# Fitting a minibinder to formate dehydrogenase subunit gamma

This site on formate dehydrogenase subunit gamma, from Alphaproteobacteria, poses a mixed chemical problem. Its helices expose nonpolar side chains alongside glutamates, while the neighbouring surface carries both acidic and basic groups. A binder has to cover the oily parts without stranding polar groups away from water.

Target sequence: MAKKRKTDTPANGEGLGPEIAAAVAICGEHGNRPDALIEILHGIQVCLGYVPGTTLNAIARALNLSRAEVHGVVTFYHDFRDAPAGRHVVKLCRAEACQAVGCETLATHAEQALGTRFGTTSADGKVTLEAVYCLGNCALGPSAMVDGDIHGLLNNNKLDNIFNNIN

Starting minibinder, 85 residues: GFKEALRELIRKLEENFLNLEEQKRITKEFREKYGDEKYKKLKEAADFLERMLERIEKKKDRKGFSMEFTMRLMIRALKVFLENQ

The two are predicted to dock like this:
């Protein structure tokens, strides 16, 4: 009779890092329930600033899901980050209603002023520039959300002032 | 040793819960004592605490951010870290 193959426990060559321990703690606060995965990932992102790739295996094990299932959720929802954001997050509205009031010109200016593209962070780490497609502020467009605060009636000069007044 | 140093750190952080300045002071003292490369895991704990406390400092006045929740989770993460060593 062939010997039963021992279930591969993850190698214990390296202990859990504190970030992984934080993710495990958050999973435990939700009872390690698979149906709480989105809430768990939000909790991780609130506390750590992003969802580190190094936590995905631990989350999967805690929730009895595959790594692929966890990774699929992280990549499907654009609110989750796989790397730290810059010190500030600027979300510029690019919805069709905002295009009518010139948001595409403002979008081009934002990329030029920051030296970065949408979806990325400026080289100095200051600003992560993102597109958003509904802030609920289209009548006062062009608009942006800066670290959660909504700004309307934007033009290039006002946007430059925003960039210069955040550190 | 390692576990005793981490237990003492956790105790000090708990005794000074929600006092951000004391949390930063306790973490700085811990780093000065255990920030050497030979204390690799303790250095990791110090690095984690510094990142978390910096994040709390920058976010504490923002809507949707809870300093209490984040600090409680920071300390619980250290407890889980200790238990898995």
């Amino acid at each position: 009779m062939a010997k039963k193959r021992k279930t591969d426990t993850p190698a214990n060559g390296e202990g859990l890092g504190p970030e992984i321990a934080a993710a495990v703690a958050i999973c435990g606060e939700h009872g390690n329930r698979p149906d709480a995965l989105i809430e768990i990932l939000h909790g991780i992102q609130v506390c750590l600033g992003y969802v580190p790739g190094t936590t995905l295996n631990a989350i999967a094990r805690a929730l009895n899901l595959s790594r692929a299932e966890v990774h699929g959720v992280v990549t499907f929802y654009h609110d989750f980050r796989d790397a730290p954001a810059g010190r500030h997050v600027v979300k510029l509205c690019r919805a069709e209603a905002c295009q009518a009031v010139g948001c595409e010109t403002l979008a081009t200016h934002a990329e030029q002023a920051l030296g970065t593209r949408f979806g990325t962070t400026s080289a100095d780490g200051k600003v992560t520039l993102e597109a958003v497609y509904c802030l609920g502020n289209c009548a006062l467009g062009p608009s942006a959300m800066v670290d959660g605060d909504i700004h309307g009636l934007l033009n290039n000069n006002k946007l430059d002032n925003i960039f210069n007044n955040i550190n | 040793g390692f576990k005793e140093a981490l237990r003492e750190l956790i105790r000090k952080l708990e005794e000074n819960f929600l006092n951000l300045e004391e949390q930063k002071r306790i973490t700085k003292e811990f780093r000065e004592k255990y920030g050497d490369e030979k204390y690799k895991k303790l250095k990791e704990a110090a690095d984690f605490l510094e990142r978390m406390l910096e994040r709390i400092e920058k976010k504490k006045d923002r809507k949707g951010f809870s300093m209490e929740f984040t600090m409680r989770l920071m300390i619980r993460a250290l407890k889980v870290f200790l238990e898995n060593q």

All structures and outcomes here are computed predictions, plausible but untested by experiment. Each step makes one or more replacements in the binder and compares the result with the reference, the best design so far.

## Step 1: A77G

Q: What happens when binder A77, in helix 4, becomes glycine?

A: A77G ranks far lower and is dropped. The alanine rests against target A22, whereas the glycine variant has no reliably predicted placement. Glycine removes a packing methyl group and tends to loosen helices, and either effect could be responsible.

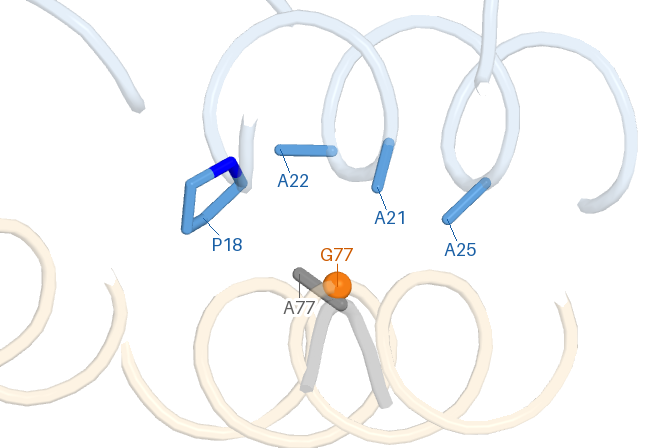
A77G beside target P18, A21, A22 and A25, with the old side chain gray, the new one orange and target residues blue. Throughout, dashed lines are the polar contacts of just the one model drawn; the text follows the consensus of the predictions, so the two can differ.

## Step 2: A45I and K58R

Q: How do isoleucine at 45 and arginine at 58 fare in binder helix 3?

A: Together, A45I and K58R rank higher and give the new reference. K58 only grazes target R87, but R58 lies against it, perhaps because flat arginine tips can stack despite their like charges. Position 45 loses its faint touch on target P18. Elsewhere, binder M52 gains target L48, and binder L73 gains target A22. Neither replacement can be credited alone.

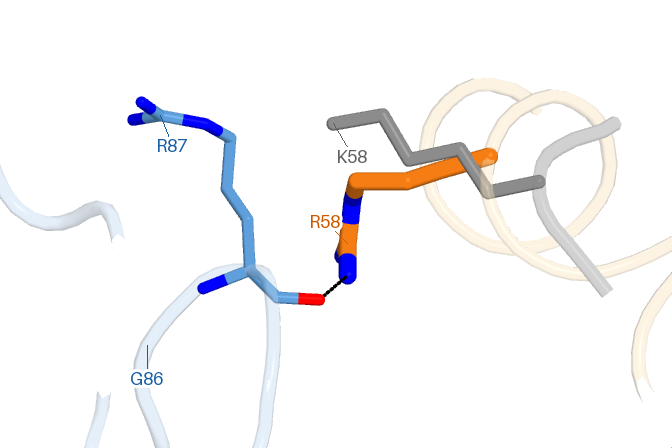
K58R with target G86 and R87.

## Step 3: I45V and K59N

Q: What follows from valine at 45 and asparagine at 59 in the same helix?

A: I45V with K59N ranks better, and both are carried forward. V45 brushes target P18, which I45 does not steadily reach. Position 59 has no lasting target contact before or after, and binder L73 loses target A22. These contacts do not explain the gain.

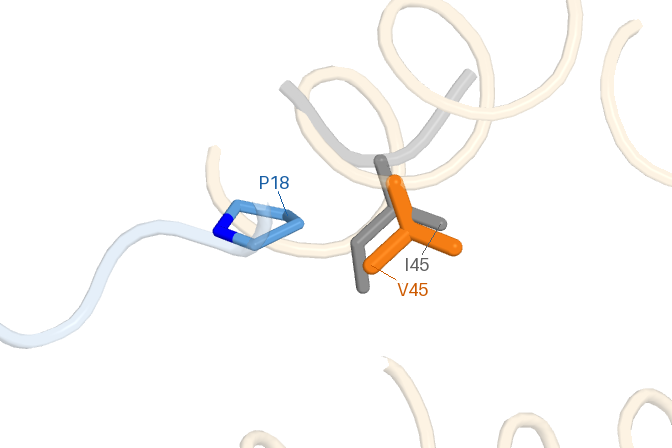
I45V with target P18.

## Step 4: R62H and R76Y

Q: Can histidine and tyrosine stand in for the arginines at binder positions 62 and 76?

A: The R62H and R76Y variant ranks far worse, so the reference stays. From a loop, R62 hydrogen-bonds to target H88 and the backbone of target R87, and forms a salt bridge with target D147. R76, in helix 4, meets target A25 and pairs with target E29. The variant cannot be placed with confidence. Losing positive charge opposite these acids is a likely cause, though the two replacements are not separated.

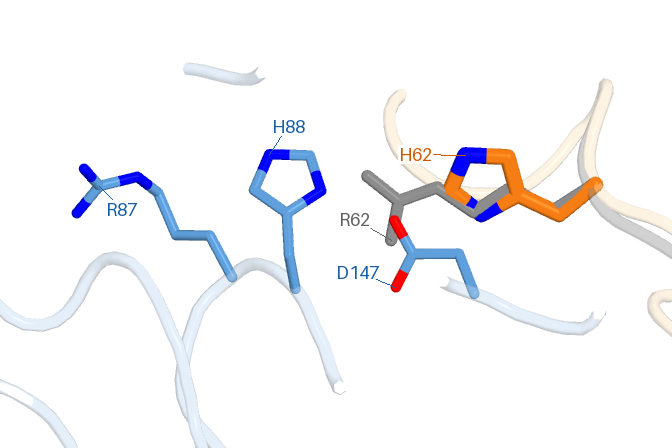
R62H, laid onto the earlier design's pose, with target R87, H88 and D147.

## Step 5: K63Q and A77L

Q: What about glutamine at binder loop position 63, with leucine at 77?

A: K63Q plus A77L ranks far lower and is discarded. In the reference, K63 only skims target G148 and D149, while A77 sits against target A22. No dependable arrangement emerges for the variant. Read alongside A77G, this suggests a space sized for alanine, although the lost lysine may also matter.

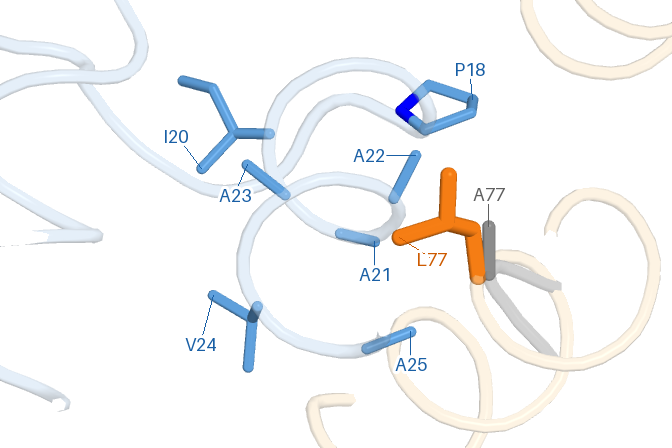
A77L, laid onto the earlier design's pose, with target P18 and I20 through A25.

## Step 6: L73I

Q: Does it matter if leucine 73, in binder helix 4, becomes its isomer?

A: L73I ranks higher and becomes the reference. Both side chains touch target I26, E29 and C47, but isoleucine trades target A25 for A22. Binder E44 also gains target P18, binder F69 gains target I26, and binder R55 adds a hydrogen bond to the backbone of target Q45. Branching nearer the backbone may let the helices seat more snugly.

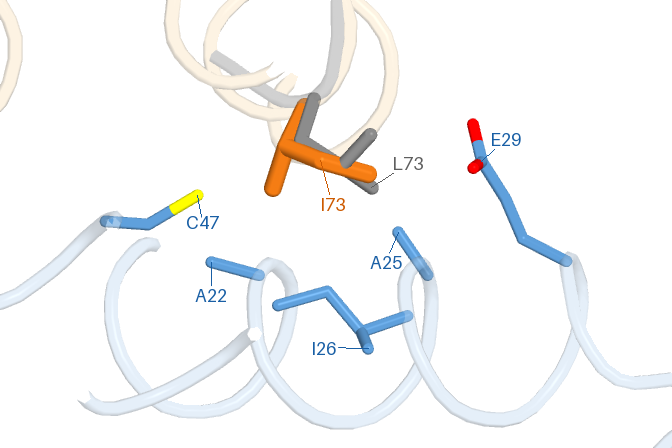
L73I with target A22, A25, I26, E29 and C47.

## Step 7: E44R

Q: What does reversing the charge at position 44 of binder helix 3 do?

A: E44R ranks about the same and is not kept. Glutamate leans on target P18, whereas arginine only brushes target E14, G17 and P18. Binder R51 gains a salt bridge with target E19, so small gains and losses may cancel.

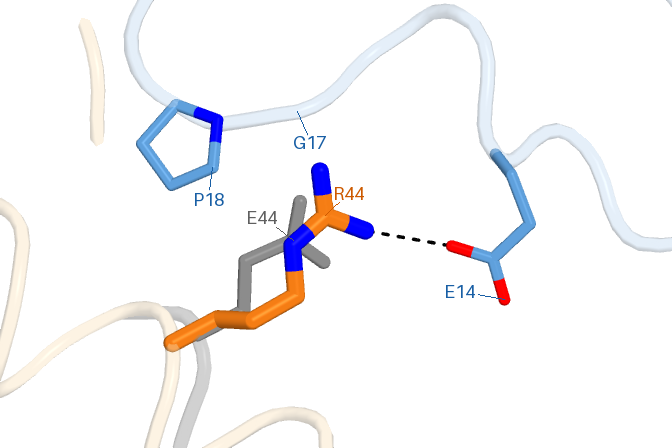
E44R with target E14, G17 and P18.

## Step 8: F69L

Q: How does leucine compare with phenylalanine at position 69 of binder helix 4?

A: F69L ranks roughly level, and F69 stays. The ring covers target I26, G43 and C47, of which leucine keeps only C47. New packing of binder M52 against target L48, and of binder R55 against target G49, may compensate.

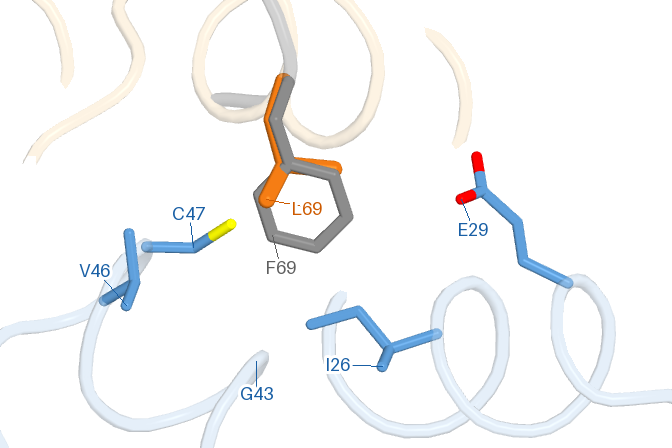
F69L with target I26, E29, G43, V46 and C47.

## Step 9: R76K

Q: What if binder R76 becomes lysine?

A: R76K leaves the rank essentially unchanged and is not adopted. Lysine gives up arginine's packing against target A25 and E29 but keeps the salt bridge to E29. Charge therefore seems to matter more here than side-chain shape.

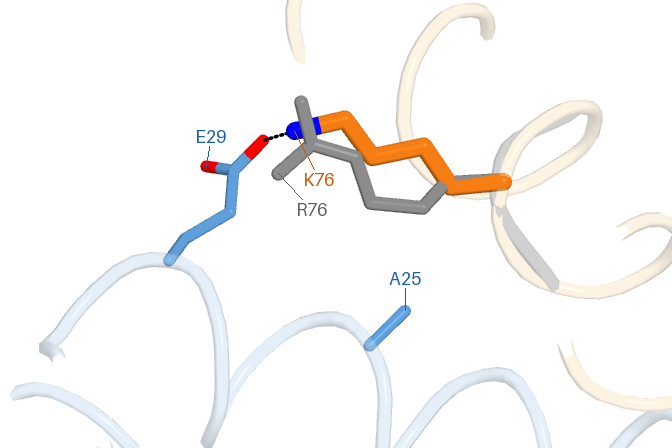
R76K with target A25 and E29.

## Step 10: M52L

Q: How does the design respond to leucine at position 52 of binder helix 3?

A: With M52L it ranks much as before, so methionine remains. M52 presses against target C47, while leucine makes only glancing contact with target C47 and L48. Close packing at this position apparently adds little.

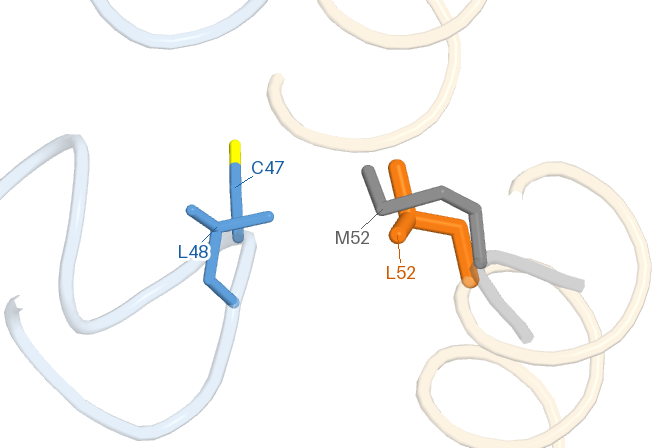
M52L with target C47 and L48.

## Step 11: E37D and R62K

Q: What comes of aspartate at 37 and lysine at 62, both in binder loops?

A: E37D with R62K ranks about even with the reference, and neither is retained. Position 37 makes no steady contact in either form. K62 loses the hydrogen bond to target H88, yet preserves the one to the target R87 backbone and the salt bridge with target D147. A long, positive side chain may be enough.

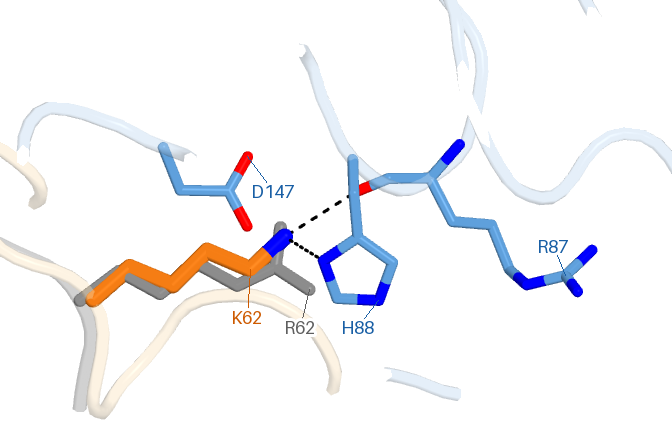
R62K with target R87, H88 and D147.

## Step 12: R55G

Q: What is the effect of glycine at position 55 of binder helix 3?

A: R55G ranks far worse and is set aside. R55 hydrogen-bonds to the backbone of target Q45, V46 and C47 and lies against target L48, while glycine holds none of these. Binder R62 also loses its hydrogen bonds to target R87 and H88 and its packing against target D147. Arginine suits the free carbonyls at the end of a target helix, so R55 probably anchors this region. Glycine may also weaken the binder's own helix.

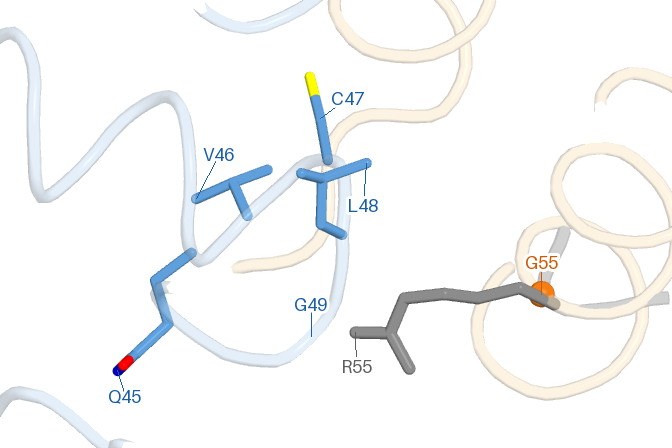
R55G with target Q45, V46, C47, L48 and G49.

## Step 13: E44W and F81I

Q: Where do tryptophan at 44 and isoleucine at 81, in helices 3 and 4, leave the binder?

A: E44W with F81I ranks about equal, and the reference stands. W44 only grazes target P18, where E44 packs. F81 spans target L16, G17 and P18, whereas I81 meets P18 and A21. Binder F48 loses target E19 and A22, while binder M52 gains target L48. The packing seems to shift without net benefit.

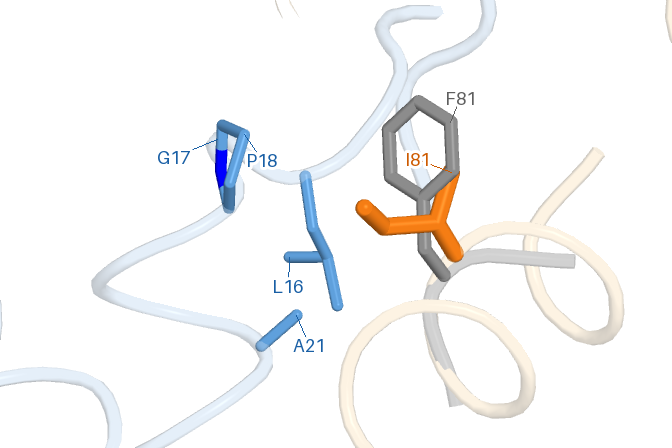
F81I with target L16, G17, P18 and A21.

## Step 14: V45E and F65L

Q: How does the binder fare with glutamate at 45 and leucine at loop position 65?

A: The V45E and F65L pair ranks lower and is dropped. E45 contacts target P18 more fully than valine does, and L65, like F65, meets target V46. Binder F48 and M52 gain target L48. However, binder E44 loses target P18, F48 loses target A22, and binder R55 loses its bond to the target Q45 backbone. The interface may be sitting less well, but neither replacement can be singled out.

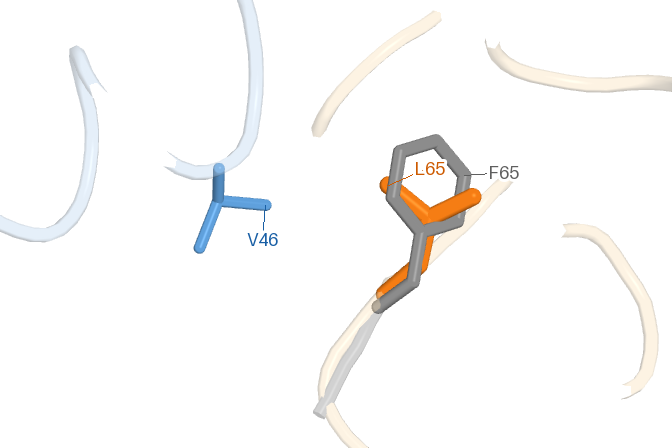
F65L with target V46.

## Step 15: R62K and R72K

Q: What happens with lysine at both binder loop position 62 and helix 4 position 72?

A: The rank hardly moves with R62K and R72K, and the arginines stay. K62 again keeps target D147 and the R87 backbone while releasing H88. K72, like R72, forms a salt bridge with target E29. Preserved charge pairing plausibly explains the tie.

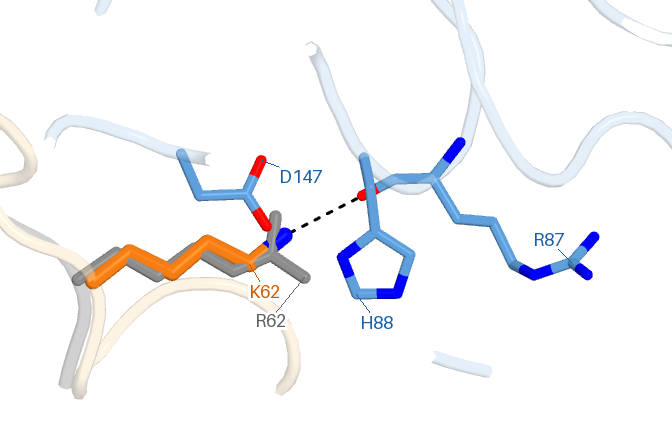
R62K, from the variant that also carries R72K, with target R87, H88 and D147.

## The design with A45V, K58R, K59N and L73I

The best design overall is the reference from step 6. It ranks far higher than the start, and its interface is predicted with confidence.

Final sequence: GFKEALRELIRKLEENFLNLEEQKRITKEFREKYGDEKYKKLKEVADFLERMLERIERNKDRKGFSMEFTMRIMIRALKVFLENQ

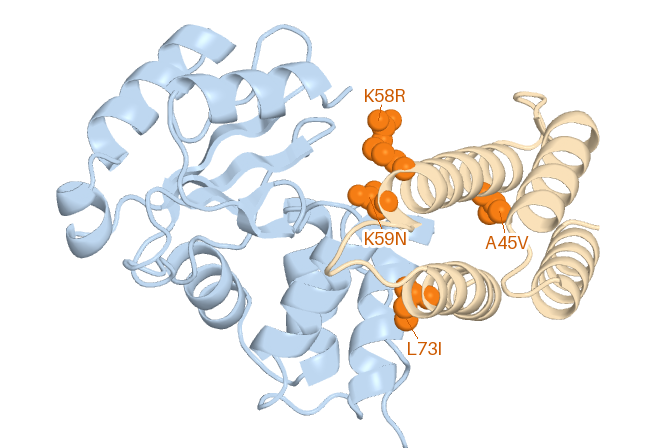
The whole final complex, with the target pale blue, the binder pale orange and side chains that differ from the start as orange spheres.

## What this target wants from a binder

The predictions favor a nonpolar face from binder helices 3 and 4, with F48, M52, F69, I73, A77, V80 and F81 covering the target around P18, A22, I26 and C47. Isoleucine is preferred to leucine at binder position 73, and alanine is the best residue tried at 77. Positions 52 and 69 accept leucine, and 81 accepts isoleucine alongside E44W. Binder V45, R58 and N59 arrive through paired replacements, so their individual worth is uncertain.

Around that face, the predictions favor arginine at binder position 55, bonding to the target backbone from Q45 to C47. They also favor positive side chains at 62, facing target D147, and at 72 and 76, facing target E29, where lysine serves about as well as arginine. They argue against glycine at 55 or 77, and against the combinations R62H with R76Y, K63Q with A77L, and V45E with F65L.